# Gripping backbone and aromatic rings on a bacterial toxin domain

How does an antibody hold a surface made largely of loops and short strands? On this polymorphic toxin type 50 domain-containing protein from Staphylococcus xylosus, exposed backbone groups lie beside aromatic and aliphatic side chains. A binder has to cover the greasy parts while replacing the hydrogen bonds that the polar parts make with water.

Target sequence: MNKQSQEKHRPGTNQYKDKVEKMKSTGYQPSIIDVSDTELEDVILSNHGKGDVLVTGKGSFKKTEVLDFGKVIGKSYVNGEYVETKFGKVHYSKTGTHVVPFIYG

Starting antibody Fv: VH: EVQLVQSGAEVKKPGESLRISCKGSGYTFTSYYITWVRQMPGKGLEWMGRIYPDDSDTNYSPSFQGHVTISADKSISTAYLQWSSLKASDTAMYYCARQNRYGSFAMSYWGQGTLVTVSS VL: DIQMTQSPSSLSASVGDRVTITCRASQSIGRFLNWYQQKPGKAPKLLIYAASTLQSGVPSRFSGSGSGTDFTLTISSLQPEDFATYYCQQTQNEDVLTFGQGTKVEIK

The two are predicted to dock like this:
Amino acid sequence: MNKQSQEKHRPGTNQYKDKVEKMKSTGYQPSIIDVSDTELEDVILSNHGKGDVLVTGKGSFKKTEVLDFGKVIGKSYVNGEYVETKFGKVHYSKTGTHVVPFIYG
Amino acid sequence: EVQLVQSGAEVKKPGESLRISCKGSGYTFTSYYITWVRQMPGKGLEWMGRIYPDDSDTNYSPSFQGHVTISADKSISTAYLQWSSLKASDTAMYYCARQNRYGSFAMSYWGQGTLVTVSS
Amino acid sequence: DIQMTQSPSSLSASVGDRVTITCRASQSIGRFLNWYQQKPGKAPKLLIYAASTLQSGVPSRFSGSGSGTDFTLTISSLQPEDFATYYCQQTQNEDVLTFGQGTKVEIK
Repeated sequence: MNKQSQEKHRPGTNQYKDKVEKMKSTGYQPSIIDVSDTELEDVILSNHGKGDVLVTGKGSFKKTEVLDFGKVIGKSYVNGEYVETKFGKVHYSKTGTHVVPFIYG
Repeated sequence: EVQLVQSGAEVKKPGESLRISCKGSGYTFTSYYITWVRQMPGKGLEWMGRIYPDDSDTNYSPSFQGHVTISADKSISTAYLQWSSLKASDTAMYYCARQNRYGSFAMSYWGQGTLVTVSS
Repeated sequence: DIQMTQSPSSLSASVGDRVTITCRASQSIGRFLNWYQQKPGKAPKLLIYAASTLQSGVPSRFSGSGSGTDFTLTISSLQPEDFATYYCQQTQNEDVLTFGQGTKVEIK
């Protein structure tokens, strides 16, 4: 897991506080992960490549993968309130992996 | 109430410049993408590109890259679509839409459209 | 490039008919597909997102299904106000979207 990126979604950390400040102009708040890194890693190791792929970028590919974690892992900020979800968008990078709560919506 | 209000219809000659506008209200303008869609007479919808007004990050369809400019002024909640030199083939209806930056990235609110007519 | 192909290009149907429109992606796009309705002279309107979820305010006679490459929009009992053109749209790439070419539904 990329600890720096993951802690942006854990209230009480400096990374979370920085993200709240950076998102202030957008009207959003950071999503919140409510389960341990170990719980996330176990599901990722068992299920990577089996989820829905999202692509970003203009012809160079950054791919993320939406996995079903089988239980509520956190909540995402949608239309002014937090909504619980079992889905997580997995960001794979050279420096590690992190998970952001995801809502198909 | 979420609204996107576009500037009025335009009649232009080839070679002229044009900027049309899309003003958002009833929501936080910097929370969403603004997307532009072309519809030529009697034809389907074509995605042209989008802008994130908060930081002006802009992506274009390959078909429109270099042919139009998308910009925004977040201080007045307005996005723009601009041509430096119009062609007769630019005759179309142009829509702006608010696109979600999450989930399925749906375009849930649309402007009324701006008809651009370019004739020699 | 992700290409979206709709079938048929047009159809004629009577009020009360069950209407089915298909959309095929050139590669798997998961559930990242939306459906829009456009009536003549009007802006498009979102009907369905994430392949199968009805947008708020859309009548329950509309439904969507599919994932991967093959998707279907169904109108269970066609109403007079449903004569329109329908477009699918892939959103697997959040930075470059693609519409299908459209399916025109006309009164028989």

All structures and binding outcomes here come from computation, and none from experiment. Antibody residues carry H: or L: for the heavy or light chain, target residues have no prefix, and numbering is sequential along each chain.

Initially, CDR-H1 meets Ser25, Thr26 and Tyr28, while CDR-H3 reaches Gly105. The light chain covers Asp52 through Gly57, along with Phe102 and Tyr104. Each design is compared with the parent sequence, meaning the best one so far.

## The heavy-chain loops at Tyr28 and Gly105

The first design makes H:Ser104Asp, replacing a serine that hydrogen bonds to the Gly105 backbone through both its hydroxyl and its own backbone. Predicted binding is sharply reduced. No reliable pose emerges, plausibly because aspartate cannot donate the hydroxyl's hydrogen bond and brings negative charge close to backbone oxygens.

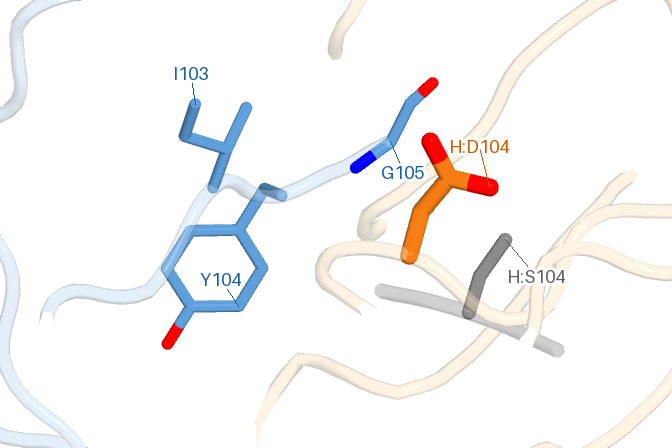
H:Ser104Asp beside Ile103, Tyr104 and Gly105, with the old side chain gray, the new one orange and target residues blue. Here and below, any dashes link polar atoms that lie close in one sampled model; the text counts only contacts that most of the models share.

H:Ser31Gly removes the side chain of a residue that bonds to the Thr26 backbone, rests against Tyr28 and also bonds to Tyr28 through its main chain. This design is a better predicted binder and becomes the parent sequence. Only the main-chain bond to Tyr28 remains, so new contacts cannot explain the gain; glycine may let the loop settle more comfortably.

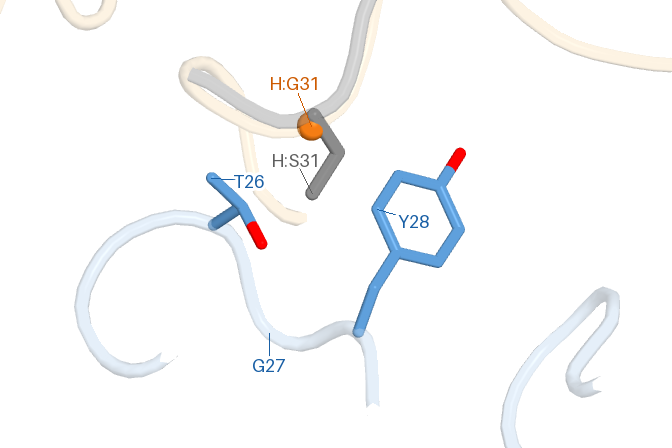
H:Ser31Gly with Thr26, Gly27 and Tyr28.

Next, H:Thr30Ser is paired with H:Gly103Phe. The threonine bonds to the Ser25 backbone, and the glycine grazes Phe102 through Gly105. The pair scores far below the parent sequence and cannot be placed with confidence. Crowding by the new ring is a likely cause, although the two mutations are not separated.

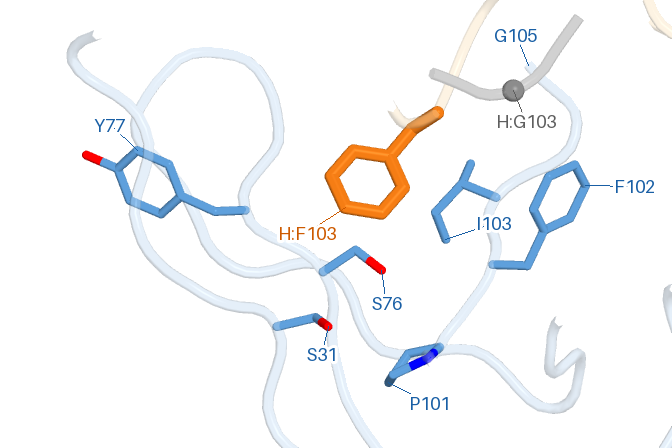
H:Gly103Phe amid target residues including Tyr77, Phe102 and Ile103.

H:Tyr32Phe removes a hydroxyl from a residue that hydrogen bonds to Asn79, while H:Ala106Leu enlarges one with no lasting target contact. Together they are predicted to boost binding greatly, and both are kept. H:Phe32 only brushes Tyr28, but H:Leu106 lies against Gly105, and L:Tyr49 gains contact with Tyr104. Closer packing around the end of the target chain may outweigh the lost bond, though neither mutation can claim the credit alone.

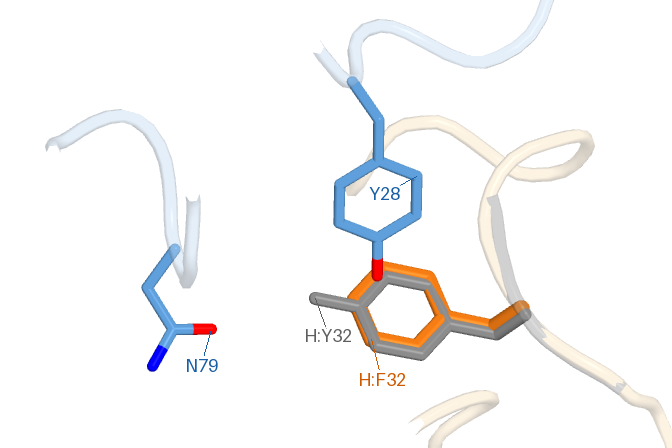
H:Tyr32Phe with Tyr28 and Asn79.

## The light chain and CDR-H3 around Tyr104

L:Arg31Phe and L:Phe32Leu alter neighbors in CDR-L1. The arginine forms a salt bridge with Asp52 and both leans on and bonds to Tyr104; the phenylalanine nestles among Asp52, Leu54, Phe102 and Tyr104. The result is a much poorer predicted binder, with no dependable pose. Giving up a charge pair and a broad ring together probably removes too much support.

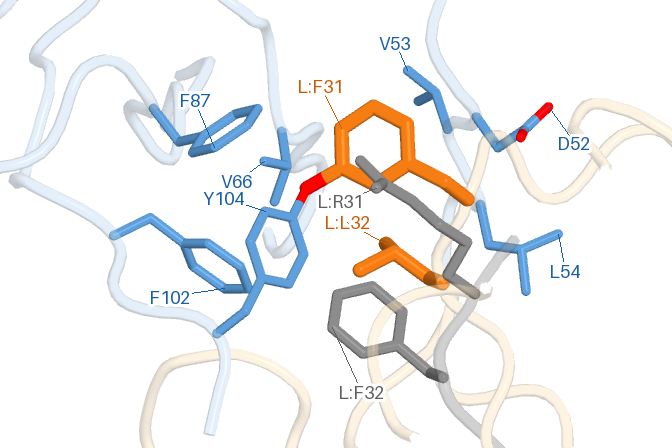
L:Arg31Phe and L:Phe32Leu facing Asp52, Leu54, Phe102 and Tyr104.

L:Phe32Ile changes only the ring that spans that patch. Predicted binding is reduced. Isoleucine still reaches Asp52, Leu54 and Tyr104 but misses Phe102, suggesting that the position needs the reach and flat face of phenylalanine as well as its hydrophobicity.

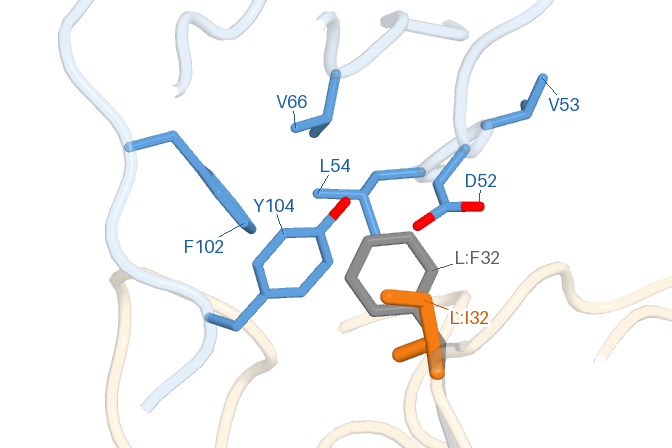
L:Phe32Ile with Asp52, Leu54, Phe102 and Tyr104.

In CDR-L2, L:Thr53Ile replaces a residue that makes no consistent contact with the target. Predicted binding is essentially unchanged, and threonine stays. Isoleucine makes no steady contact either, which fits the neutral result.

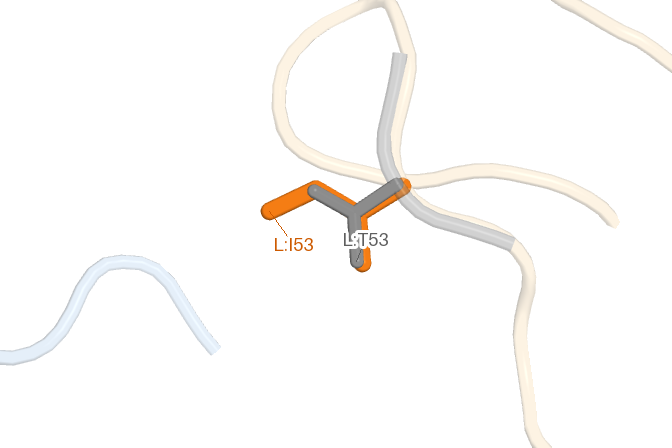
L:Thr53Ile, with no target residue near enough to draw.

One design combines H:Tyr102Thr, H:Gly103Ala, H:Leu106Arg and L:Tyr49Phe. Beforehand, H:Tyr102 touches Tyr28 and Val78, H:Gly103 skims Phe102 through Tyr104, H:Leu106 meets Gly105, and the framework residue L:Tyr49 covers Tyr104 and Gly105. The combination is predicted to destabilize the complex substantially.

H:Thr102 loses hold of the target, H:Ala103 and H:Arg106 make only glancing contact, and L:Phe49 retains just Gly105. H:Ser104 also loses a bond to the Tyr104 backbone. Packing thins in several places, so the cost may well be shared.

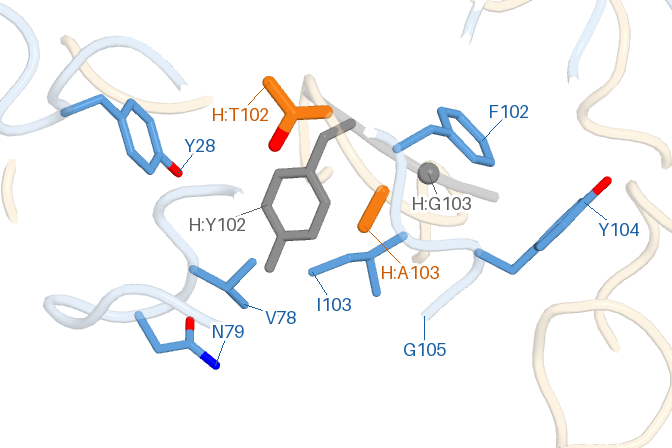
H:Gly103Ala and H:Tyr102Thr with Tyr28, Val78 and Phe102 through Gly105.

## The helix at Ser25 and the rim near Tyr104

H:Thr28Ile and H:Thr30Leu arrive with H:Met107Leu and H:Ser108Tyr. H:Thr28 rests on Thr26 and H:Thr30 bonds to the Ser25 backbone, while the other two have no regular target partner. This design scores above the parent sequence, and all four mutations carry forward.

H:Ile28 keeps the Thr26 contact, H:Leu30 trades the hydrogen bond for packing against Ser25, and H:Leu107 and H:Tyr108 stay off the target. In CDR-H3, H:Arg101 gains Tyr28, H:Tyr102 exchanges Val78 for Met23, and H:Ser104 gains Phe102 while losing its bonds to the Tyr104 backbone. Nonpolar contact with the helix, a subtly reshaped CDR-H3, or both could be responsible.

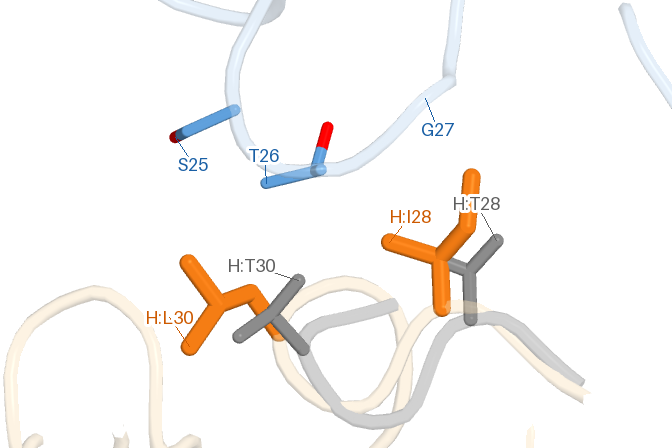
H:Thr28Ile and H:Thr30Leu beside Ser25, Thr26 and Gly27.

L:Thr53Ile returns on this new background, where the threonine still lacks a steady contact. This time it is predicted to diminish binding. Isoleucine brushes Tyr104, and L:Arg31 gains packing with Asp52 and a bond to Tyr104. These contacts do not explain the decline, but the repeat shows that a mutation's effect can depend on the surrounding sequence.

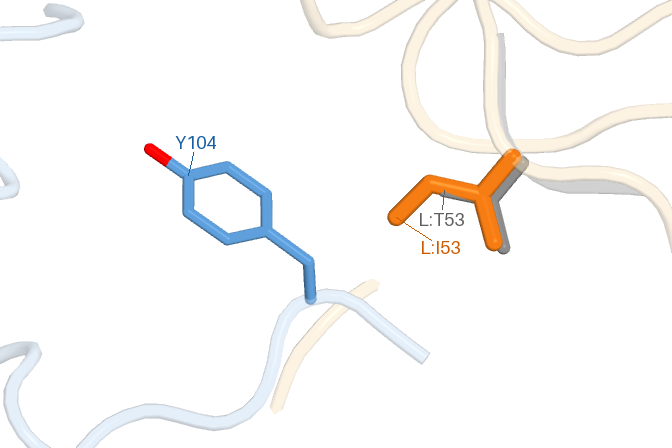
L:Thr53Ile near Tyr104.

## CDR-H3 between Tyr28 and Ile103

H:Gly103Ala adds a methyl group where glycine lightly touches Phe102 and Ile103. It yields a poorer predicted binder. Alanine presses against Ile103, but H:Arg101 loses Tyr28. Even a small side chain may displace this loop, an idea consistent with the earlier designs carrying alanine or phenylalanine here.

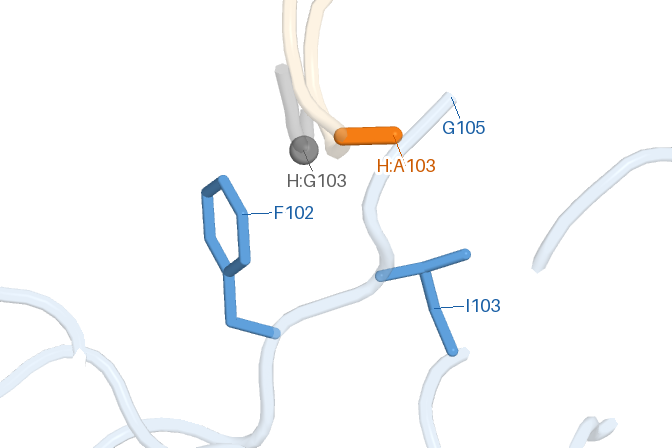
H:Gly103Ala with Phe102, Ile103 and Gly105.

The next design makes H:Arg101Glu, H:Tyr102Gly, H:Ser104Thr and L:Phe32Asn. The arginine lies on Tyr28, and the tyrosine on Met23 and Tyr28. The serine touches Phe102 and Tyr104 and bonds to the backbones of Ile103 and Gly105, while the phenylalanine covers the patch around Leu54. Predicted binding is greatly reduced, and the pose becomes uncertain. Losing two rings probably matters, but the charge reversal and the branched threonine could also contribute.

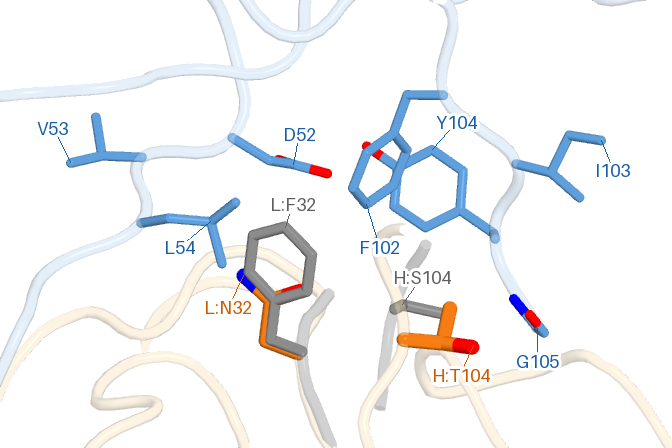
L:Phe32Asn and H:Ser104Thr laid onto the parent sequence's pose, near Asp52, Leu54 and Phe102 through Gly105.

On its own, H:Arg101Tyr puts a ring where arginine leans against Tyr28. The design scores below the parent sequence. Tyrosine keeps that contact and L:Arg31 gains a bond to Tyr104, so the contacts offer no clear reason. Arginine's charge or flexibility may count.

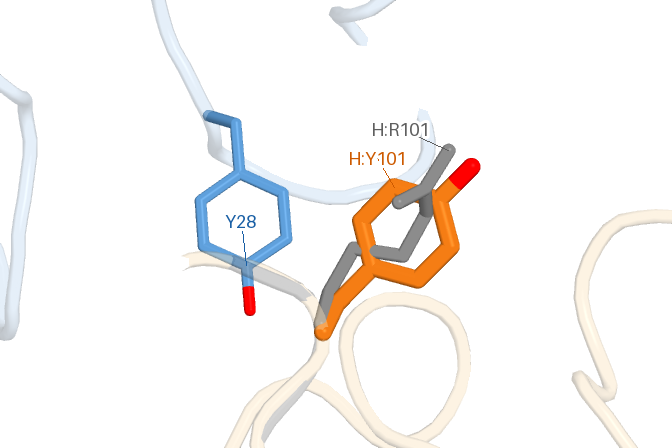
H:Arg101Tyr next to Tyr28.

H:Arg101Tyr then appears with H:Asn100Arg and the reversions H:Ile28Thr and H:Leu30Thr. In the parent sequence, H:Arg101 meets Tyr28, H:Asn100 grazes Gly105, and H:Ile28 and H:Leu30 sit on Thr26 and Ser25 respectively. The set is predicted to destabilize the complex.

The threonines resume their earlier contacts, H:Tyr101 touches Tyr28, and H:Arg100 settles against Gly105. Meanwhile H:Leu106 loses Gly105, and a hydrogen bond from H:Ser104 moves from the Gly105 backbone to that of Tyr104. The new arginine may compete for space, though H:Arg101Tyr is already unfavorable alone.

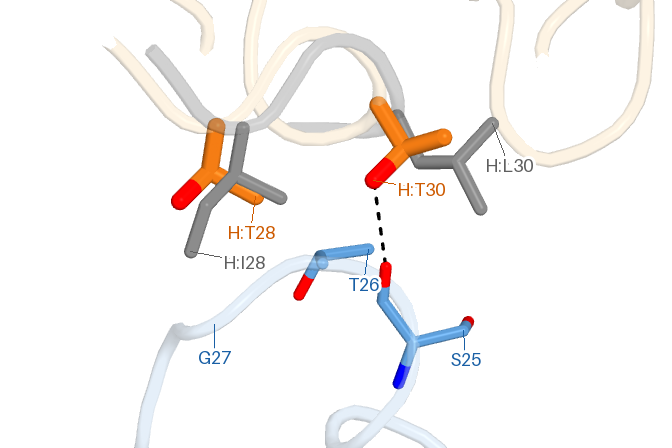
H:Ile28Thr and H:Leu30Thr with Ser25, Thr26 and Gly27.

## The flanks at Thr26 and Gly57

H:Gly31Ala and H:Tyr52Gln change the glycine whose backbone bonds to Tyr28 and a CDR-H2 ring that rests on Thr26. Predicted binding is reduced. Alanine touches Thr26 and Tyr28 without that bond, and glutamine finds no stable partner. Also lost are the bond from H:Asp54 to Ser25 and the packing of H:Arg101 with Tyr28 and H:Tyr102 with Met23. Either mutation could be shifting how the heavy chain sits against the helix.

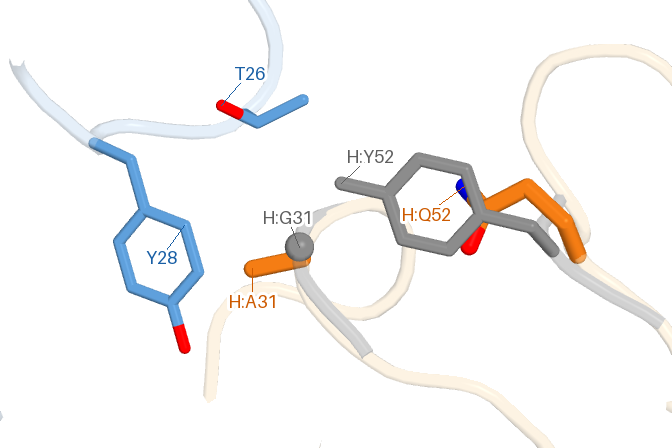
H:Gly31Ala and H:Tyr52Gln beside Thr26 and Tyr28.

H:Gly31Ile, H:Ser104Trp, L:Thr91Asn and L:Asp95Leu span the interface. The glycine bonds to Tyr28, the serine holds Phe102 through Gly105, and the threonine just reaches Leu54. The aspartate lies against Thr56 and Gly57, bonding to the latter's backbone. This design scores far below the parent sequence and gives no trustworthy pose. Tryptophan in the serine's close quarters is a reasonable suspect, but its effect is not isolated.

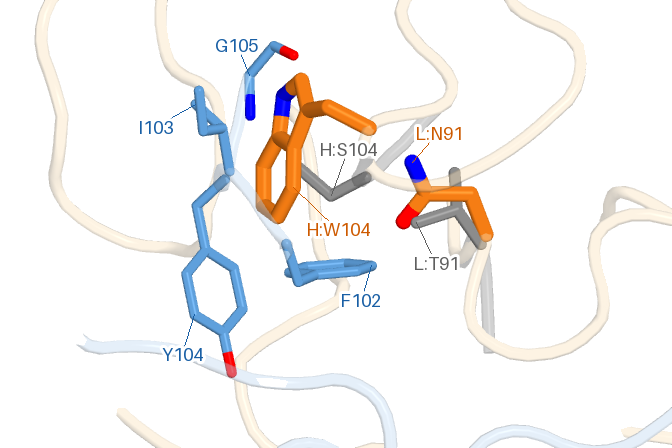
H:Ser104Trp and L:Thr91Asn laid onto the parent sequence's pose, with Phe102 through Gly105.

Another combination joins H:Leu30Ile, H:Tyr102Lys, L:Ala50Ser and L:Asp95Met. The leucine contacts Ser25, the tyrosine Met23 and Tyr28, the alanine Tyr104, and the aspartate Thr56 and Gly57. These mutations are predicted to diminish binding severely.

H:Ile30 touches Ser25 and Thr26, while H:Lys102 keeps Tyr28 and adds a backbone bond to it but misses Met23. L:Ser50 only skims Tyr104 and Gly105, and L:Met95 meets Gly57 and Phe61 without aspartate's hydrogen bond. H:Phe32 gains Tyr28, but H:Asp54 loses Ser25, H:Arg101 loses Tyr28 and H:Ser104 loses Phe102. The scattered losses apparently outweigh the new contacts.

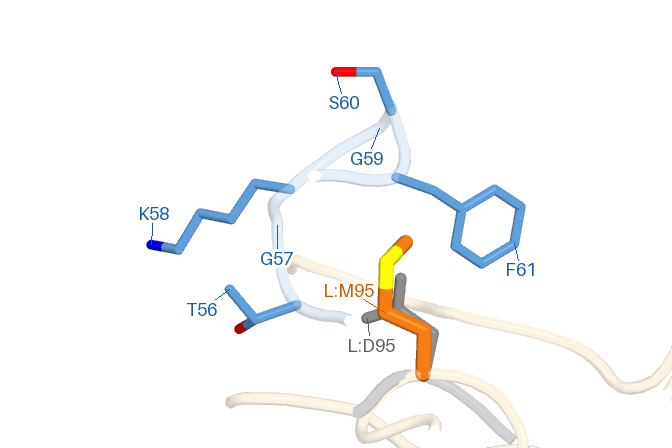
L:Asp95Met beside the target segment from Thr56 to Phe61.

## The whole interface

The best design overall is: VH: EVQLVQSGAEVKKPGESLRISCKGSGYIFLGFYITWVRQMPGKGLEWMGRIYPDDSDTNYSPSFQGHVTISADKSISTAYLQWSSLKASDTAMYYCARQNRYGSFLLYYWGQGTLVTVSS VL: DIQMTQSPSSLSASVGDRVTITCRASQSIGRFLNWYQQKPGKAPKLLIYAASTLQSGVPSRFSGSGSGTDFTLTISSLQPEDFATYYCQQTQNEDVLTFGQGTKVEIK

It carries H:Thr28Ile, H:Thr30Leu, H:Ser31Gly, H:Tyr32Phe, H:Ala106Leu, H:Met107Leu and H:Ser108Tyr, with the light chain unchanged. It is a far better predicted binder than the starting antibody, and its interface is modelled with confidence.

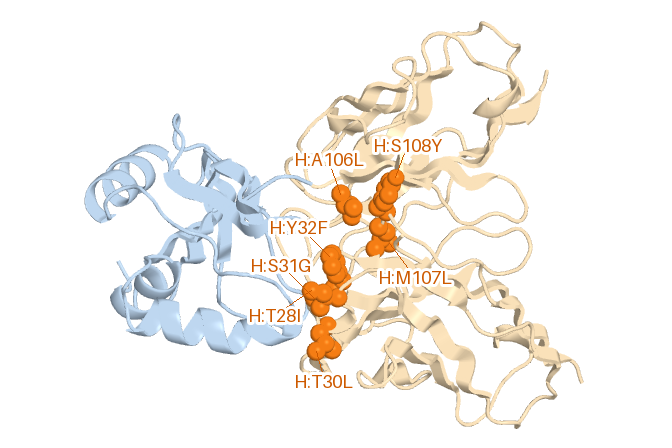
The final complex, with the target pale blue, the binder pale orange and side chains that differ from the start as orange spheres.

The predictions favor small residues where the loops run close to the target: glycine at H:31 and H:103, and serine at H:104 to bond with the backbone of Ile103 and Gly105. Nearby, they favor an aromatic ring at L:32 spanning Leu54, Phe102 and Tyr104, and arginine over tyrosine at H:101 against Tyr28.

Evidence from combined mutations supports aliphatic side chains at H:28, H:30 and H:106, tyrosines at H:52, H:102 and L:49, a positive charge at L:31 for Asp52, and aspartate at L:95 for the Gly57 backbone. The backbone bonds from L:Gln92 and L:Glu94 to Val55 are also part of the modelled grip, though no mutation tests them.

The changes to avoid are added bulk at H:103, negative charge and probably bulk at H:104, and loss of the ring at L:32. On this surface, the predictions favor preserving the fit of a whole loop over gaining a contact at one position.